Shaping a minibinder for a DUF4375 protein

A binder that covers greasy side chains while pushing water away from nearby charges has to offer those charges something in return. That is the problem posed by this site on a DUF4375 domain-containing protein from Eubacteriales, where hydrophobic, polar and charged residues share a mostly helical surface.

The target sequence, possibly one domain of the protein: MEFEKLYKKLEATDISDFYRVDTDFMLEIISMTDIPDTLRIYSTISQWLGNSLRSGVWTYYEIADTQDLKVTAQYLSRSSWKEFHNMFCLGMHDYQSPQFIENFDYPQEWIDESESIDKWIWDNEQKLYEWQREFLLTHRDEVCSL

The starting design, an 88-residue minibinder: SRVEIKSKRRIAELKAQAERVLEVVDATDDDGEELISLIEQQEAGDKEAPAQLTALLKKLFSATPERRGAEALSDLLQILFFFDQVVQ

Co-folded model of the target and the binder:
């Protein structure tokens, strides 16, 4: 029921205002106690993109759930946008390793790589928003049955 | 534990980010105090705090999200997803 309302908003919203719809979907997702893989993938990509806009994509990997990463990487590996899959996987490093606990002294090469991914995201921002919108539309029946 | 130590430092950073987000979304002083209190309750393991924090986020972001406010939501989502991961 809540998702039906969000899909009506999605259809009525111009792509340049997609961030408003993304916010509403994310707020619904965080209120759920058990999310299907479809919403797990959407939420993962929304967080990946959102962290890139704020402090850099590396900050997402500091808190990323292993299952979120696995499910999302598998999904992207099957899509035709090969570079998206490569960029999502390229950022994966052991940010959560115990050796970084006290001073967050990650290898500079990981941070430089994260900056390159951020640039790629910025260069493809519109296309990534279109991807998010199409992802939601493709899975409408599944999501609305929740 | 090493995960617990990293969590506390990251939580302090996310609390500071929450203060900046509250300014962007023009939150009332009462809502701002509630947000910080709920973050602290969630850090302490209060099992009701995540639901209350979610409700507050819906209040703050659903009425008239400005683009800057919607983009700042990522900071507050880190708090929620981080606690789901750490508390488990």
């Amino acid at each position: 029921m809540e998702f039906e309302k969000l899909y009506k908003k999605l259809e009525a919203t111009d792509i340049s205002d997609f961030y408003r719809v993304d916010t509403d979907f994310m707020l619904e997702i965080i209120s759920m106690t058990d999310i299907p893989d479809t919403l797990r993938i959407y939420s993962t990509i929304s967080q990946w993109l959102g962290n890139s806009l704020r402090s850099g994509v590396w900050t997402y990997y500091e808190i990323a759930d292993t299952q979120d990463l696995k499910v999302t990487a598998q999904y992207l590996s099957r899509s035709s946008w090969k570079e998206f899959h490569n960029m999502f996987c390229l950022g994966m490093h052991d940010y959560q390793s115990p050796q970084f606990i006290e001073n967050f002294d990650y290898p500079q090469e990981w941070i430089d790589e994260s900056e390159s991914i951020d640039k790629w995201i910025w260069d493809n921002e519109q296309k990534l928003y279109e991807w998010q919108r199409e992802f939601l539309l493709t899975h409408r029946d599944e999501v609305c049955s929740l | 534990s090493r995960v617990e130590i990293k969590s506390k430092r990251r939580i302090a950073e996310l609390k500071a980010q929450a203060e900046r987000v509250l300014e962007v979304v023009d939150a009332t002083d009462d809502d701002g105090e509630e947000l910080i209190s709920l973050i602290e309750q969630q850090e302490a393991g209060d099992k009701e705090a995540p639901a209350q924090l979610t409700a507050l986020l819906k209040k703050l972001f659903s009425a008239t999200p400005e683009r800057r406010g919607a983009e700042a939501l990522s900071d507050l989502l880190q708090i929620l997803f981080f606690f789901d991961q750490v508390v488990q």

The binder meets the target with helices 1, 3 and 4. Every mutation is in the binder, and each mutant is built on and compared with the working design, the best one so far. All structures and outcomes here are computed predictions, with no binding measured.

What does F61D do in helix 3, where the phenylalanine only grazes target T23 and L27? Result: predicted affinity is lower, and the mutant has no reliable placement. A carboxylate may be unwelcome so near the target's leucine.

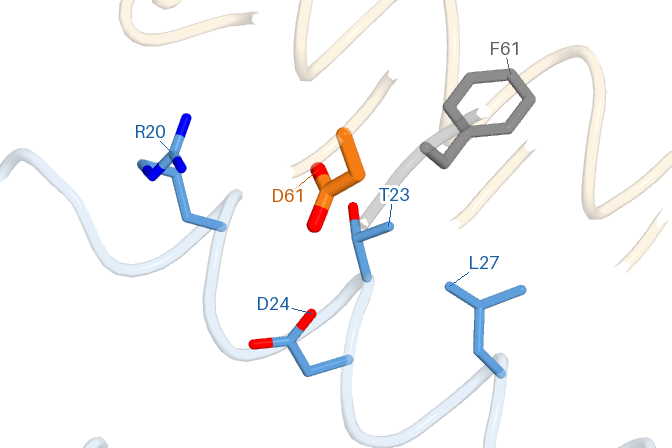
F61D beside target R20, T23, D24 and L27, with the old side chain gray, the new one orange and target residues blue. The close-ups each come from a single predicted structure, whose polar contacts are dashed; only those that persist from model to model count as bonds in the text.

How do I5V, R10L and E66I fare together? I5 rests on target I101, R10 forms a salt bridge with target E62, and loop residue E66 brushes target Y19. Result: the trio is predicted to diminish binding, leaving the pose uncertain. Losing the salt bridge could matter, but its effect is not isolated.

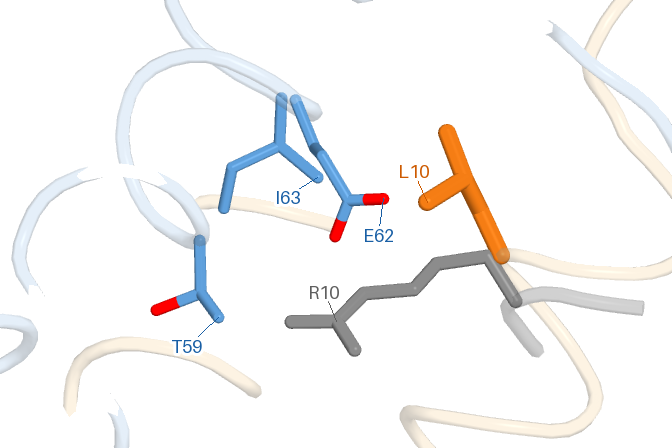
R10L with target T59, E62 and I63.

What follows from L77Y, which puts an aromatic ring where a helix 4 leucine meets target I30? Result: this is expected to reduce affinity, and no convincing complex emerges. Tyrosine may be too bulky here.

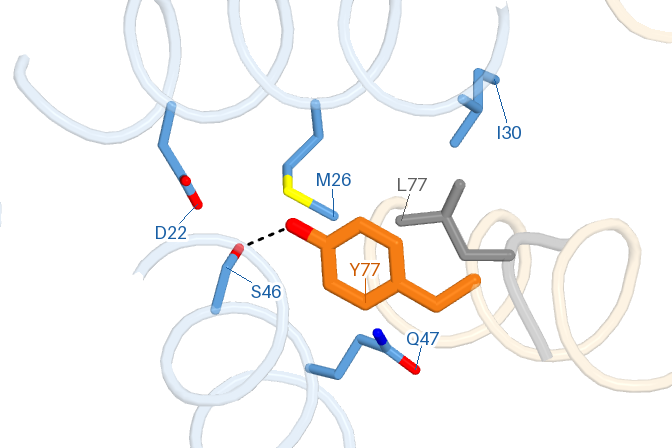
L77Y among target D22, M26, I30, S46 and Q47.

What about R2M, A72R and F82I? R2 lies against target P98, A72 skims target R54, and F82 contacts target I63. Result: predicted affinity is lower, with no dependable pose. Repulsion between the new arginine and target R54 is one possible cause.

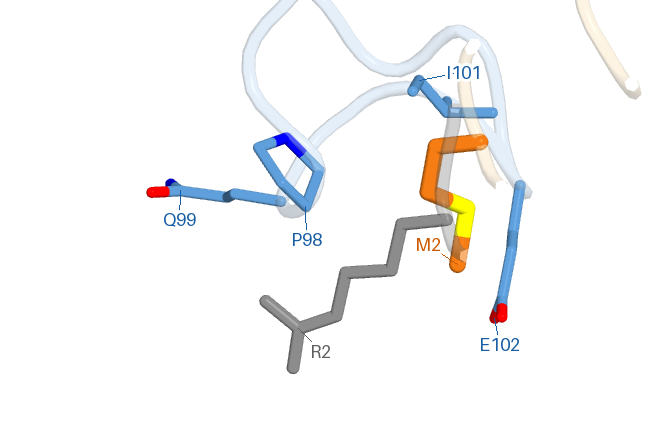
R2M near target P98, Q99, I101 and E102.

What does R2M do alone, replacing the helix 1 arginine beside target P98? Result: predicted affinity is about the same, and the starting design stays. The pose shifts, and M2 just reaches target Q96. Binder R10 loses its salt bridge while binder S74 gains a hydrogen bond to target T23, among other trades. This suggests that A72R, F82I or both drive the previous loss.

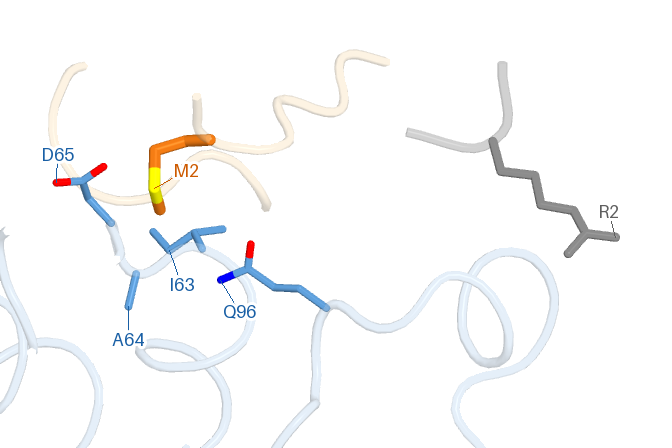
R2M near target I63, A64, D65 and Q96, with the old binder laid onto the new pose.

How does helix 4 respond to L77V, Q78H and L80Y? Both leucines touch target I30, and Q78 hydrogen bonds to target N51. Result: predicted affinity is higher, and this becomes the working design. In a shifted pose, V77 sits on target T23 and L27, and Y80 retains the contact with target I30. H78 hydrogen bonds to target D22 and lies against target S46 and R54. The helix may seat better, despite contacts lost by binder R2 and R9, but no single mutation can take the credit.

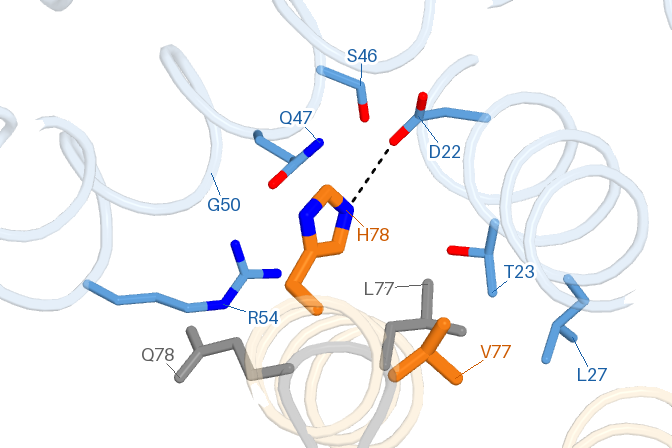
Q78H and L77V with target D22, T23, L27, S46 and R54, the old binder overlaid on the new pose.

What comes of L57S, D75T and D84T? L57 and D84 lightly touch target L27 and I30 respectively, while D75 forms a salt bridge with target R54. Result: the set is predicted to diminish binding sharply, and the binder cannot be placed reliably. The missing charge pair may contribute.

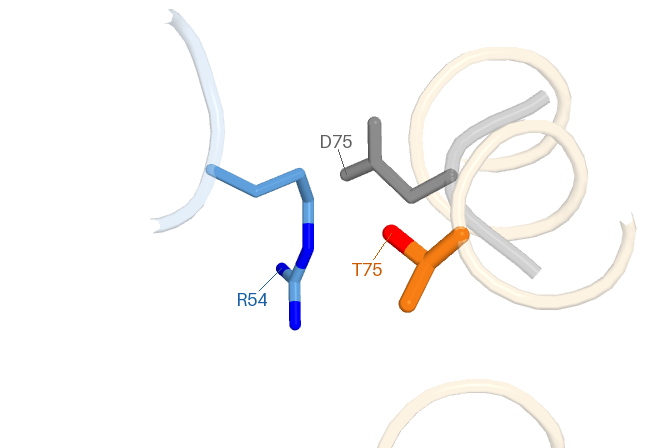
D75T next to target R54.

And L57A, K58R and D75I? Here L57 and D75 change alongside K58, which lies across target L27 and pairs with target E28. Result: predicted affinity is far lower, with the docking unresolved. Both this mutant and the previous one shrink L57 and neutralize D75, making those changes suspects without separating them.

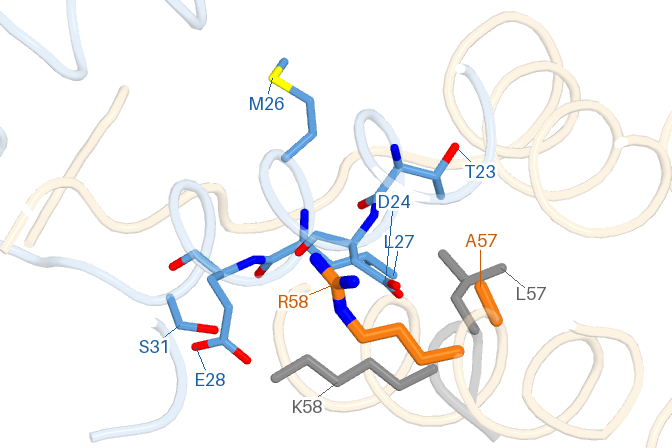
K58R and L57A near target L27 and E28, with the mutant laid onto the earlier pose.

What is the effect of K6L in helix 1, where the lysine forms a salt bridge with target E62 and touches target F104? Result: it is expected to enhance affinity greatly, and it joins the working design. L6 settles against target I63, and binder H78 gains a hydrogen bond to target S46. Covering hydrophobic surface may be worth more here than the lysine's charge pair, for which water competes.

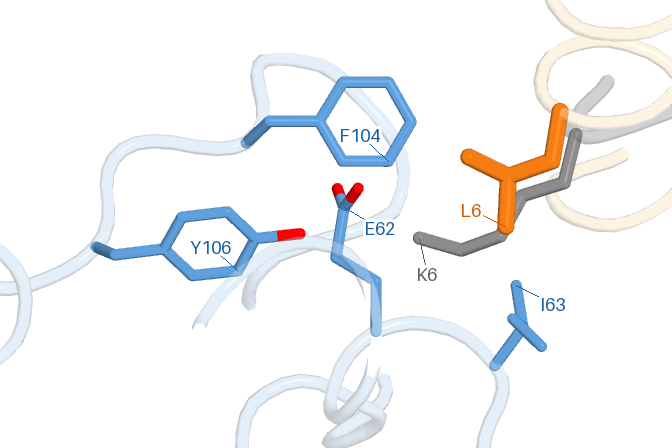
K6L with target E62, I63, F104 and Y106.

How does K58V fare, replacing the helix 3 lysine that contacts target L27 and E28? Result: predicted affinity is much lower. V58 makes only glancing contact with target L27 and I30. Lysine probably does two jobs, covering the leucine with its carbon chain and pairing its charge with the glutamate, and valine lacks both the reach and the charge.

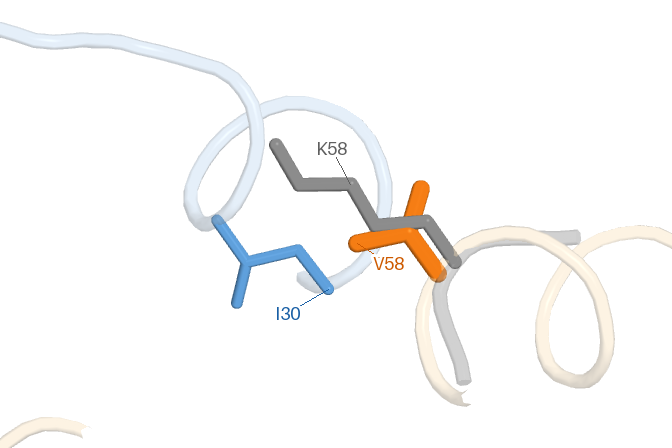
K58V near target I30, with the old binder superimposed on the new pose.

What happens with E71V, at a helix 4 position resting on target Y19? Result: predicted affinity is essentially unchanged, and the glutamate stays. Valine touches the same ring, suggesting that this contact needs no charge.

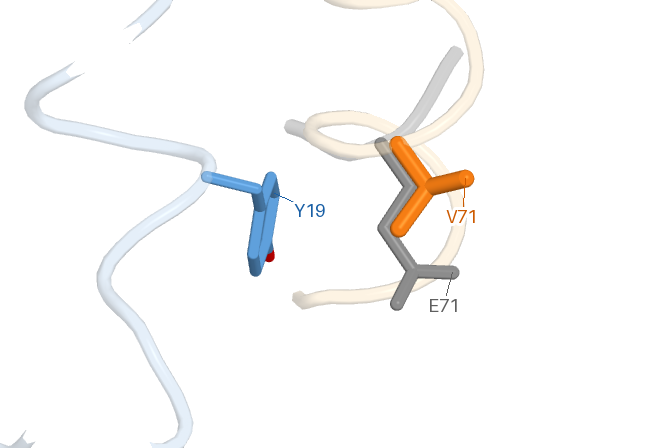
E71V beside target Y19.

What do E13Q, R67A and F81D do together? E13 skirts target R54 and S55. R67 hydrogen bonds to the backbone of target S16, pairs with target D17 and leans on target Y19, while F81 nestles among target M26, I29, I30, S43 and Q47. Result: they are expected to reduce affinity severely, and no trustworthy pose remains. Putting a charge in that largely hydrophobic pocket is a plausible cause, as is removing the arginine's contacts.

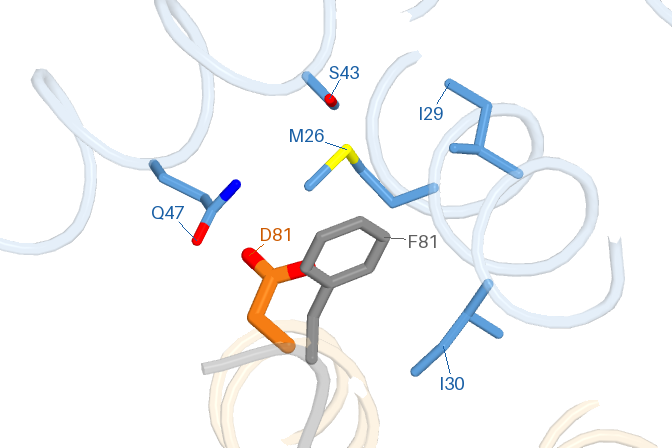
F81D among target M26, I29, I30, S43 and Q47, with the mutant overlaid on the earlier pose.

What about A70D, where a helix 4 methyl group meets target Y19? Result: predicted affinity is far lower, and the binder's position becomes uncertain. There is probably little room against the ring for a larger group that needs water around it.

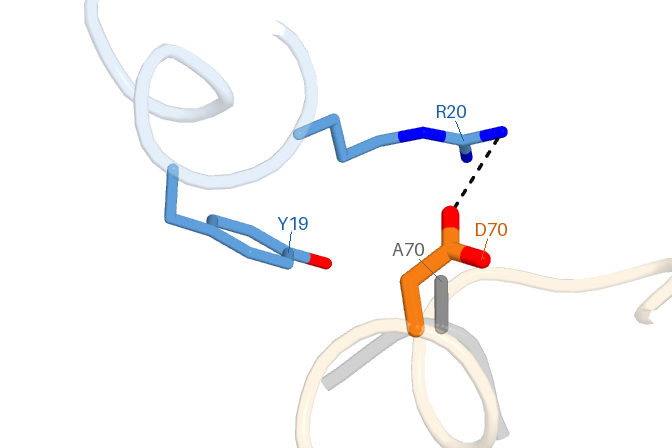
A70D with target Y19 and R20.

How does R9T compare, given that the arginine pairs with target E62 and touches target F104? Result: predicted binding holds about level, and R9 is kept. T9 makes no consistent target contact, but a salt bridge between binder D75 and target R54 appears and may compensate.

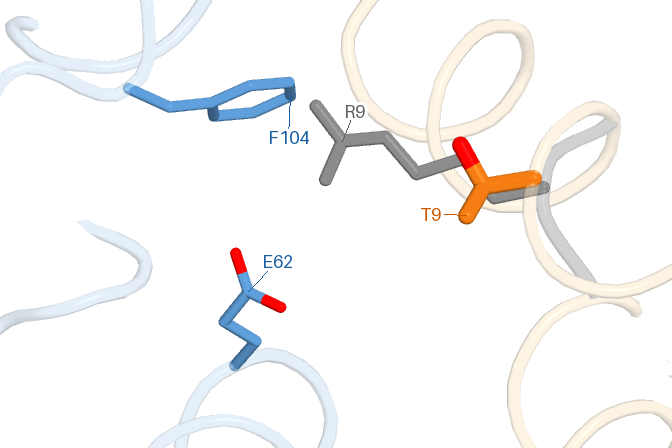
R9T near target E62 and F104.

What does V77Y do, now that this position sits on target T23 and L27? Result: it is predicted to diminish binding strongly. The binder takes a different pose, with Y77 against target M26 and I30. As with L77Y, the ring seems too large for the space under helix 4.

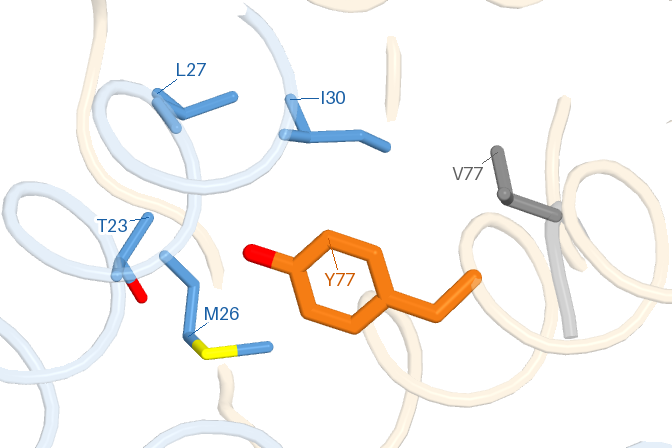
V77Y with target T23, M26, L27 and I30, the old binder laid onto the new pose.

Where do I5V, L6R and F61L lead? I5 touches target F104, L6 touches target I63, and F61 spans target R20, T23 and D24. Result: predicted affinity hardly moves, and none is adopted. V5 keeps its contact, L61 retains target T23, and R6 lies along target E62 and hydrogen bonds to the backbone of target Y95. Position 6 can therefore carry a charge in this company, perhaps because arginine finds contacts of its own.

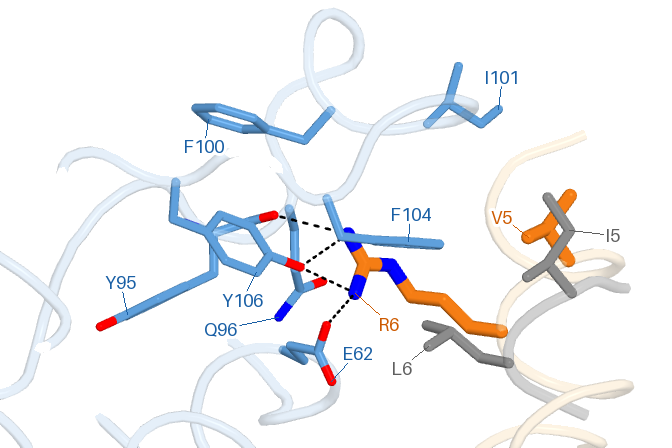
L6R and I5V with target E62, Y95, I101 and F104.

What follows from P65Y, in the loop before helix 4, where the proline's backbone hydrogen bonds to target R20? Result: predicted affinity is much lower, with no well-defined complex. Proline's rigidity may hold the loop in shape for that bond.

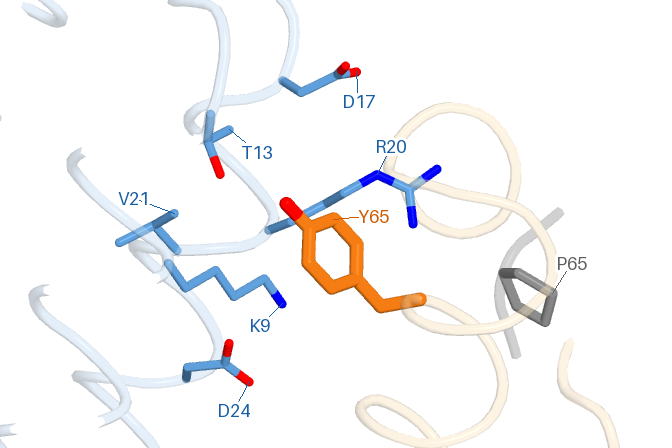
P65Y near target D17, R20 and D24, with the mutant superimposed on the earlier pose.

How does F82D fare in helix 4, where the ring contacts target N51, Y60 and I63? Result: it is predicted to boost binding and is carried forward. D82 hydrogen bonds to target Q47 and N51 and forms a salt bridge with target R54, while still touching target I63. The carboxylate appears to satisfy polar groups that a phenyl ring cannot.

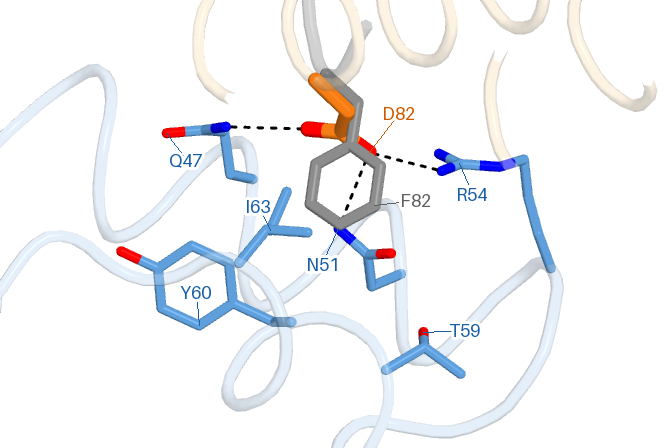
F82D among target Q47, N51, R54, Y60 and I63.

What does L57F change, enlarging a helix 3 side chain that rests on target L27? Result: predicted affinity is similar, so leucine stays. The ring meets the same residue, and its extra bulk apparently adds little.

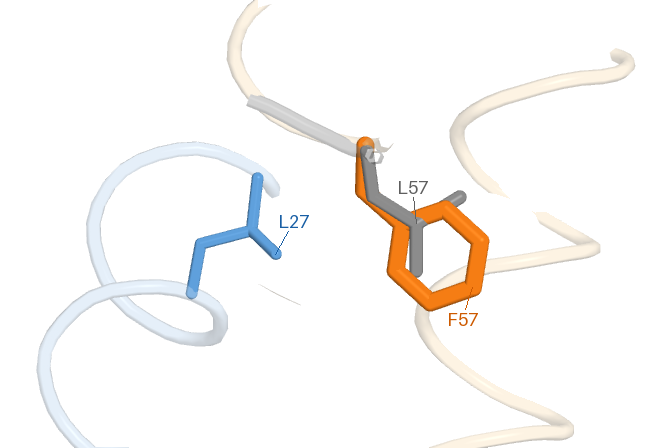
L57F beside target L27.

The best design overall carries K6L, L77V, Q78H, L80Y and F82D. Its interface is modelled with confidence, and its predicted affinity is far higher than that of the start.

Its sequence: SRVEILSKRRIAELKAQAERVLEVVDATDDDGEELISLIEQQEAGDKEAPAQLTALLKKLFSATPERRGAEALSDLVHIYFDFDQVVQ

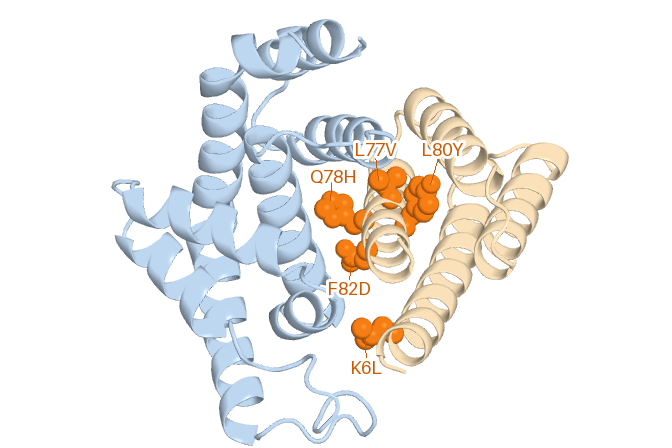
The final complex, with the target pale blue, the binder pale orange and side chains that differ from the start as orange spheres.

The predictions favor a binder whose helix 4 matches the target's chemistry patch by patch. Toward target M26, L27, I29 and I30, that means a compact aliphatic residue at 77 and aromatic rings at 80 and 81. Toward target D22, S46, Q47, N51 and R54, it means polar partners such as H78 and D82, although the choices at 78, 80 and 81 are tested only in combination. Around this core, the favored binder has leucine at 6 against target I63, lysine at 58 reaching target E28, a hydrophobic residue at 61, proline at 65 and a small alanine at 70. Binder positions 2, 9 and 71 look more forgiving.

The predictions argue against tyrosine at 65 or 77, valine at 58, and aspartate at 61, 70 and possibly 81. Aspartate is favored at 82, where the target offers it hydrogen bond donors and an opposite charge.